The target was a heme NO-binding domain-containing protein from a Myxococcales bacterium, possibly just one domain of it. The site spanned several strands and neighbouring helices, mixing charged and hydrophobic side chains.

Target sequence: MLWAYRAFLMERGYLESVLTRLSDRNRTLLASDDLPSWVDVESFNEAIAAVFDVGGMRLVRDLGAYIADLLVDTRQEPDMEQALERCAKLVSELTSGFQVHFEPLRRVAGRIYIRSVAARQSELAAEAWGAAIERVLQRNCQRAWTLTEDLFEDRGGSTLSVLCDWKRATAAAPDSQRIFAA

Starting 70-residue minibinder: SRRRHRAQGNFKSGESHLAYLIDIARDLTEDDEEQQEVLAEAIAEAKAQDDIEDAMDIISDFIAEYRANN

The predicted pose of the binder on its target:
Amino acid sequence: MLWAYRAFLMERGYLESVLTRLSDRNRTLLASDDLPSWVDVESFNEAIAAVFDVGGMRLVRDLGAYIADLLVDTRQEPDMEQALERCAKLVSELTSGFQVHFEPLRRVAGRIYIRSVAARQSELAAEAWGAAIERVLQRNCQRAWTLTEDLFEDRGGSTLSVLCDWKRATAAAPDSQRIFAA
Amino acid sequence: SRRRHRAQGNFKSGESHLAYLIDIARDLTEDDEEQQEVLAEAIAEAKAQDDIEDAMDIISDFIAEYRANN
């Protein structure tokens, strides 16, 4: 995550502006050659707030989408429910600060719950999560949107609920019938 | 209810899901008088559908379009 955050800021030309808004701890982490993949919830909240201060909500949502494009690959999953379940499992296994659960609601709608385990997620961090999930859906569907529904205190941390809605593309001739792969 | 956009919405039936989608669309367009008129037309079209899934698609398409442009 920190590697993708730094790459995004370098690519957009905001790295120096954002660094001046970070704690000494987060600046030190970003200067390290051996960047950790994931951070605690408080560091995540700070990182997102610094992006908001530089470029508003649009930049926060762009960051969420950028991280999703770099870290999550669901293009091999033909079933969006399975893709979302896999993403939830990967985040839960790869982070020390978040637990993610997908709840299917109907064939083309579902809800994702993101629990922060040790500290409360900020509302800005909730928007970054929503944009990341929306980007994953949009890569795989004809139409997709997410809505941040609620953010509430939960067992010393917080739970974020995100409504997901999507529409599958009309079936097309499969490319997998080409004989390139053997 | 004081948290109609909270995780308390009931999505087990198509009718309750449609009502929730309409509530979302109304909240999104609260300050956009032109889009409130477009939404009113979409709601009328959705209510004219025989299939509840088609009705939900109309409202969900409105939400997606609004989000893409705003």

On the target's strands, Leu105, Trp145, Leu147 and Leu163 lay among basic Arg106, Arg143 and Lys167 and acidic Glu149 and Asp165. All structures and binding outcomes here were computed, and none was measured.

## Variant 1: position 11

Changing the binder's loop residue phenylalanine 11 to proline improved predicted binding. The phenyl ring had rested on target Leu105 and Leu163, whereas proline reached only Leu105. Binder His5 gained a backbone hydrogen bond with target Glu149, while binder His17 lost its hydrogen bond to target Arg106. Proline restricts the backbone and may have favored a useful loop shape. This variant became the current lead.

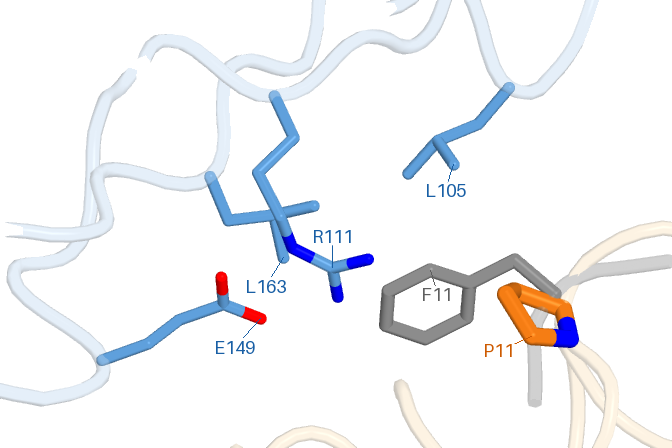
Phenylalanine 11 (old side chain, gray) to proline (new, orange), with target Leu105, Arg111, Glu149 and Leu163 in blue. Here and below, any dashes link polar atoms that lie close in one sampled model; some don't hold up in repeat predictions, and the text doesn't count them.

## Variant 2: position 17

Histidine 17 to phenylalanine, in helix 1, left predicted binding essentially unchanged. Both rings lay against target Arg106, and phenylalanine also reached target Ala109. Binder His5 lost its backbone bond to target Glu149, perhaps offsetting that extra packing. The edit was not kept.

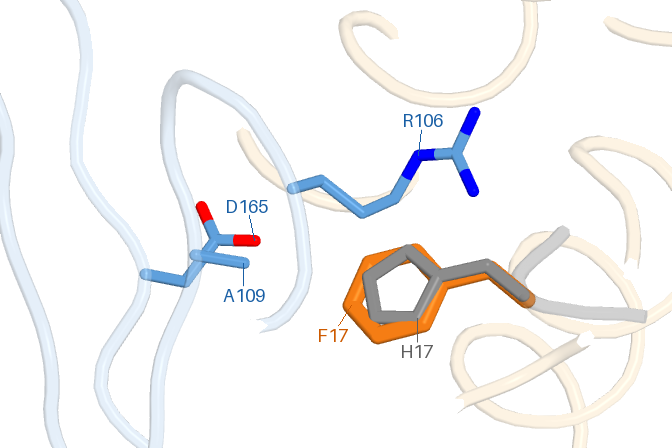
Histidine 17 to phenylalanine, with target Arg106, Ala109 and Asp165.

## Variant 3: position 56

Methionine 56 to glutamate, in helix 3, was predicted to impair binding severely. Packing against target Arg106 gave way to a salt bridge, but binder Glu53 switched from that arginine to target Arg107, and the binder's His5 backbone bond disappeared. The two nearby carboxylates may have competed for one partner. Methionine stayed.

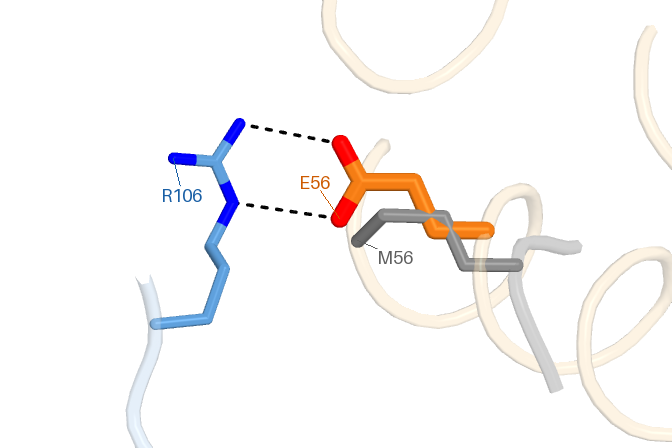
Methionine 56 to glutamate, with target Arg106.

## Variant 4: position 20

With tyrosine 20 changed to glutamate in helix 1, the design ranked worse and was set aside. Tyrosine had hydrogen-bonded to target Glu149 and leaned on target Leu163. Glutamate paired with target Arg111 but sat near the negative Glu149, and binder His5 lost its hold on target Leu147 and Glu149. Repulsion and lost packing plausibly outweighed the new salt bridge.

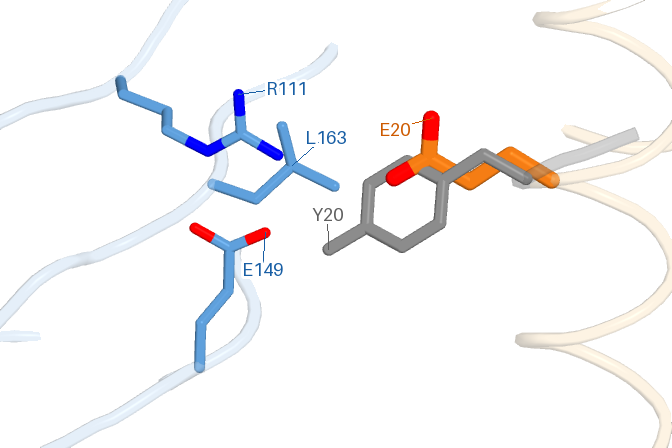
Tyrosine 20 to glutamate, with target Arg111, Glu149 and Leu163.

## Variant 5: positions 11 and 13

Two loop edits, proline 11 to threonine and serine 13 to valine, reduced predicted binding. Proline had contacted target Leu105, and serine had grazed target Arg106; neither replacement held a steady contact. The binder shifted, and its His5 let go of target Leu147 and Glu149. An altered loop shape could explain this, though neither edit was isolated. Both were dropped.

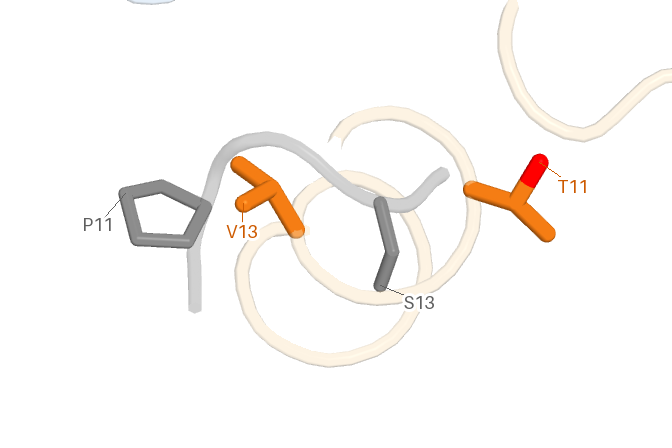
Proline 11 to threonine and serine 13 to valine, with the old binder laid onto the new pose and no target residue near enough to draw.

## Variant 6: positions 6, 12, 20 and 67

Arginine 6 to glutamate, lysine 12 to glutamine, tyrosine 20 to leucine and arginine 67 to alanine made the design far less likely to bind, by the model. Previously, loop residues Arg6 and Lys12 had respectively brushed target Glu149 and made a backbone hydrogen bond to target Arg106. Binder Tyr20 had engaged target Glu149 and Leu163, and Arg67, in helix 3, target Glu134 and Thr146. The variant could not be placed reliably, leaving the cause unresolved, and the current lead stood.

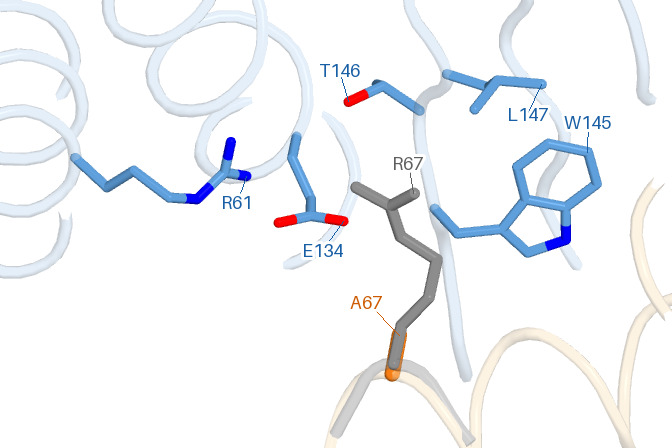
Arginine 67 to alanine, with target Arg61, Glu134 and Thr146.

## Variant 7: positions 24 and 60

Isoleucine 24 to valine with serine 60 to tryptophan ranked far worse. In helix 1, isoleucine had touched target Leu147; in helix 3, serine had hydrogen-bonded to target Arg143, Trp145 and Asp165. No dependable binding arrangement emerged. Valine's shorter reach, tryptophan's bulk or both could have been responsible, and neither was retained.

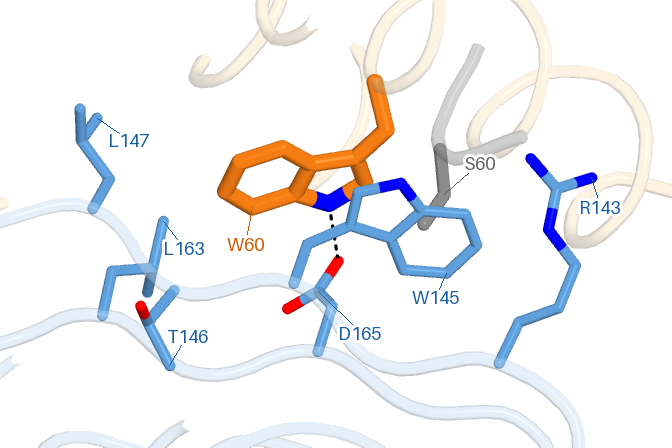
Serine 60 to tryptophan, with target Arg143, Trp145 and Asp165.

## Variant 8: position 6

Alone, arginine 6 to glutamate ranked about the same as the current lead and was not adopted. The loop arginine had only skimmed target Glu149, and glutamate found no lasting partner. This charge reversal was therefore unlikely to explain variant 6 by itself.

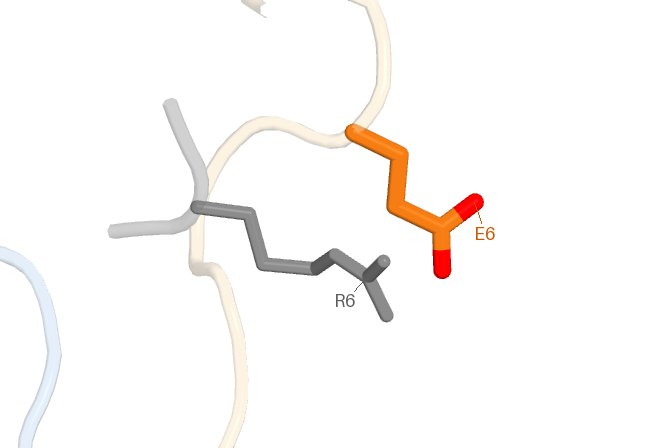
Arginine 6 to glutamate, with the old binder superimposed on the new pose and no target residue within drawing range.

## Variant 9: positions 10, 28, 47 and 67

Asparagine 10 to lysine, leucine 28 to glutamine, lysine 47 to arginine and arginine 67 to methionine were together predicted to stabilize the complex. The first three positions had lacked steady contacts. Now loop Lys10 met target Leu105 and helix 1 Gln28 grazed target Leu147, while helix 2 Arg47 remained unengaged.

Binder Arg67 had formed a salt bridge with target Glu134 and a hydrogen bond to the target's Thr146 backbone, close to like-charged target Arg61. Methionine instead settled against target Trp145 and Leu147, and binder Arg2 took over the former arginine's interactions. The design may thus have gained hydrophobic packing while preserving those polar links, although no edit could be credited alone. Despite losing its His5 backbone bond to target Glu149, it became the current lead.

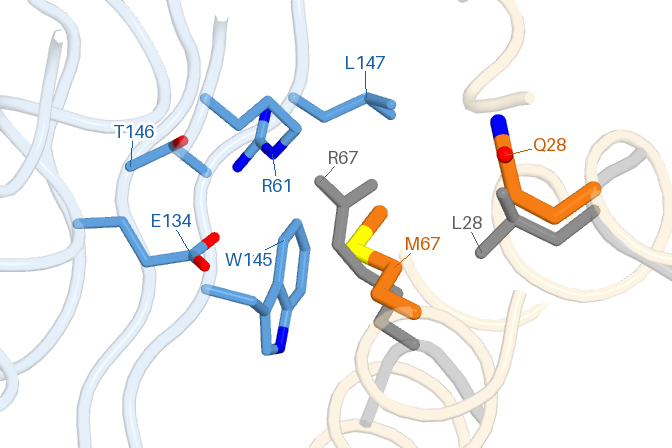
Arginine 67 to methionine and leucine 28 to glutamine, with target Glu134, Trp145 and Leu147.

## Variant 10: positions 2 and 4

Predicted binding was reduced by arginine 2 to glycine plus arginine 4 to methionine, both in the loop. Glycine gave up the links to target Glu134 and Thr146 and only brushed target Glu123. Methionine still lay along target Thr148 and Glu149, but replaced a salt bridge to Glu123 with simple packing. These acidic target residues seemed to prefer positive partners, and both arginines stayed.

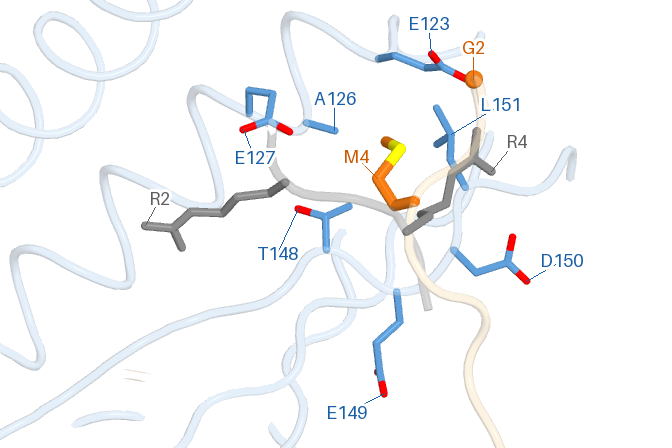
Arginine 4 to methionine and arginine 2 to glycine, with target Glu123, Thr148, Glu149 and Leu151.

## Variant 11: positions 8, 10, 60 and 67

Combining glutamine 8 to serine, lysine 10 to glutamate, serine 60 to glutamate and methionine 67 to isoleucine sharply reduced predicted binding. The original residues had contacted, in order, the target's Arg111, Leu105, Trp145 with Asp165, and Trp145 with Leu147. Glutamate at binder position 60 might have repelled target Asp165, but the modelled complex was too uncertain to assign a cause. All four edits were discarded.

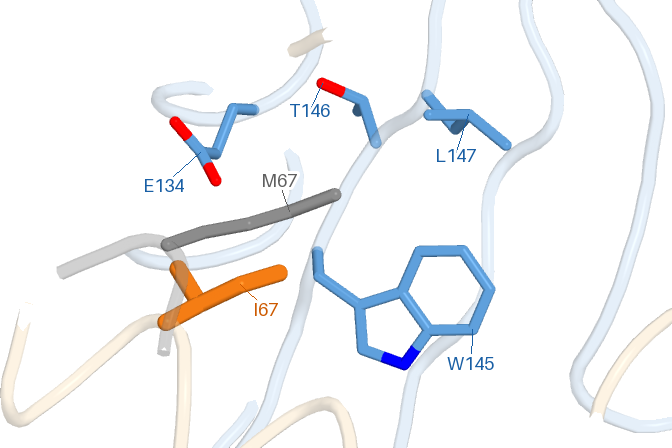
Methionine 67 to isoleucine, with target Glu134, Trp145, Thr146 and Leu147.

## Variant 12: position 60

Serine 60 to tryptophan by itself was predicted to destabilize the complex greatly. Tryptophan kept a hydrogen bond to target Asp165 and spread across target Arg143, Trp145, Trp166 and Lys167. However, serine's backbone hydrogen bond with Trp145 vanished, and binder Asp57 and Ala64 lost contact with Arg143. The large ring probably crowded a close fit, as it may have in variant 7. Serine was retained.

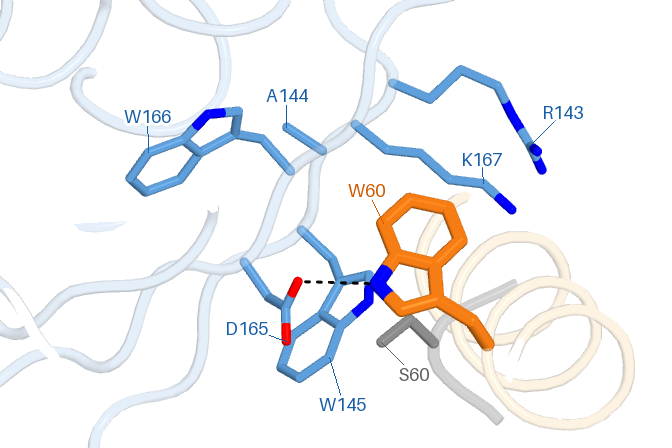
Serine 60 to tryptophan, with target Arg143, Trp145, Asp165, Trp166 and Lys167.

## Variant 13: positions 16 and 57

Serine 16 to glutamate and aspartate 57 to serine made the design more likely to bind, by the model. Position 16, in helix 1, had no steady target contact before or after. In helix 3, aspartate's salt bridges to target Arg143 and Lys167 dwindled to faint contacts from serine, and binder Ala64 left Arg143. The contacts did not explain the gain. Both edits entered the current lead.

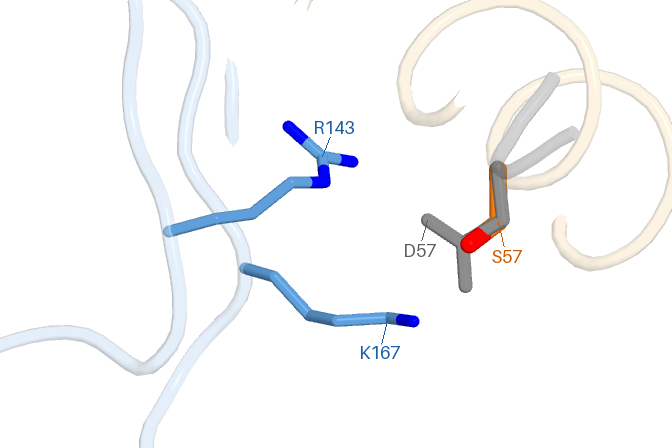
Aspartate 57 to serine, with target Arg143 and Lys167.

## Variant 14: position 20

Tyrosine 20 to leucine was predicted to impair binding and was not carried forward. Leucine kept neither the hydrogen bond to target Glu149 nor the packing against target Leu163. Together with variant 4, this suggested that the position benefited from tyrosine's combination of aromatic reach and a hydroxyl donor.

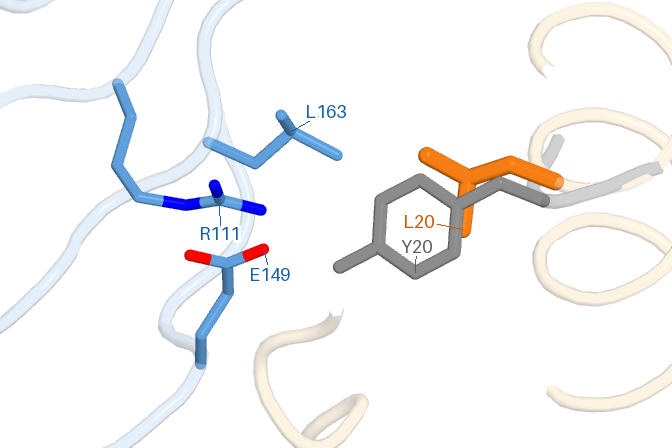
Tyrosine 20 to leucine, with target Arg111, Glu149 and Leu163.

## Variant 15: position 61

Aspartate 61 to arginine, in helix 3, ranked far worse. Aspartate had formed salt bridges with target Arg143 and Lys167, so arginine presumably turned attraction into repulsion, though no trustworthy placement was found. The current lead was kept.

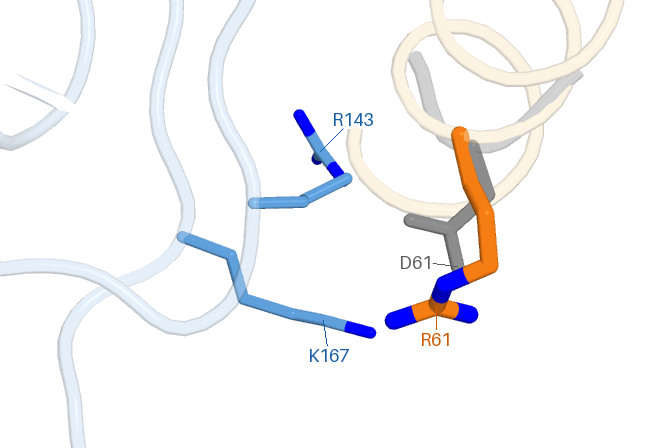
Aspartate 61 to arginine, laid onto the earlier design's pose, with target Arg143 and Lys167.

## Variant 16: position 53

After glutamate 53 was changed to leucine in helix 3, predicted binding was greatly reduced. Glutamate had made a salt bridge with target Arg106, which an uncharged side chain cannot supply. That loss was the likely cause, although the variant's position on the target was uncertain. The edit was rejected.

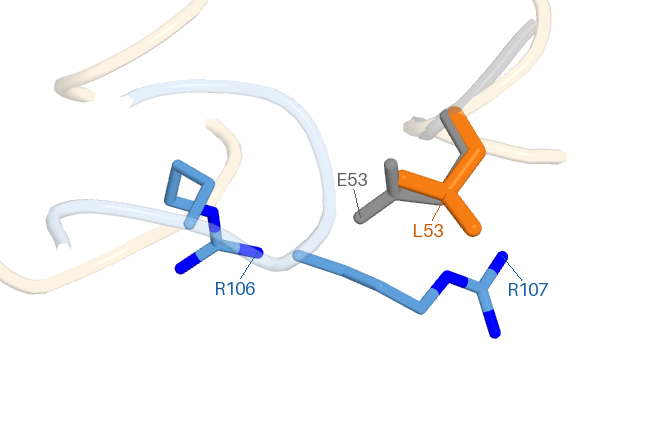
Glutamate 53 to leucine, laid onto the earlier design's pose, with target Arg106 and Arg107.

## The final design

Variant 13 was best overall. It also carried the edits of variants 1 and 9, ranked far better than the start, and had a confidently predicted interface.

Final sequence: SRRRHRAQGKPKSGEEHLAYLIDIARDQTEDDEEQQEVLAEAIAEARAQDDIEDAMSIISDFIAEYMANN

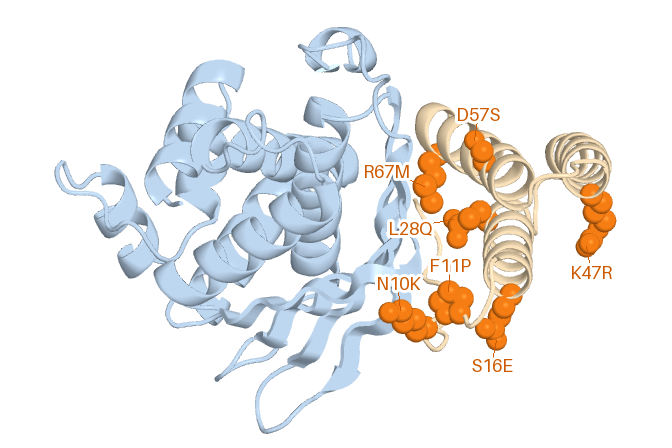
The whole final complex, with the target pale blue, the binder pale orange and side chains differing from the start as orange spheres.

In binder helix 3, the predictions favored acidic residues at 53 and 61, facing target Arg106 and the target's Arg143 and Lys167 respectively, with a small, hydrogen-bonding serine at 60. Hydrophobic binder Leu21, Ile24, Ile63 and Met67 covered target Trp145 and Leu147, although their individual contributions were not isolated. Tyrosine was preferred at binder position 20, spanning target Glu149 and Leu163.

In the binder's loop, the predictions favored proline at 11 beside target Leu105 and, as a pair, arginines at 2 and 4 toward target Glu134 and Glu123. They argued against bulk at binder position 60, positive charge at 61, leucine at 20 or 53, and glutamate at 20 or 56, where a new salt bridge came at the expense of existing interactions.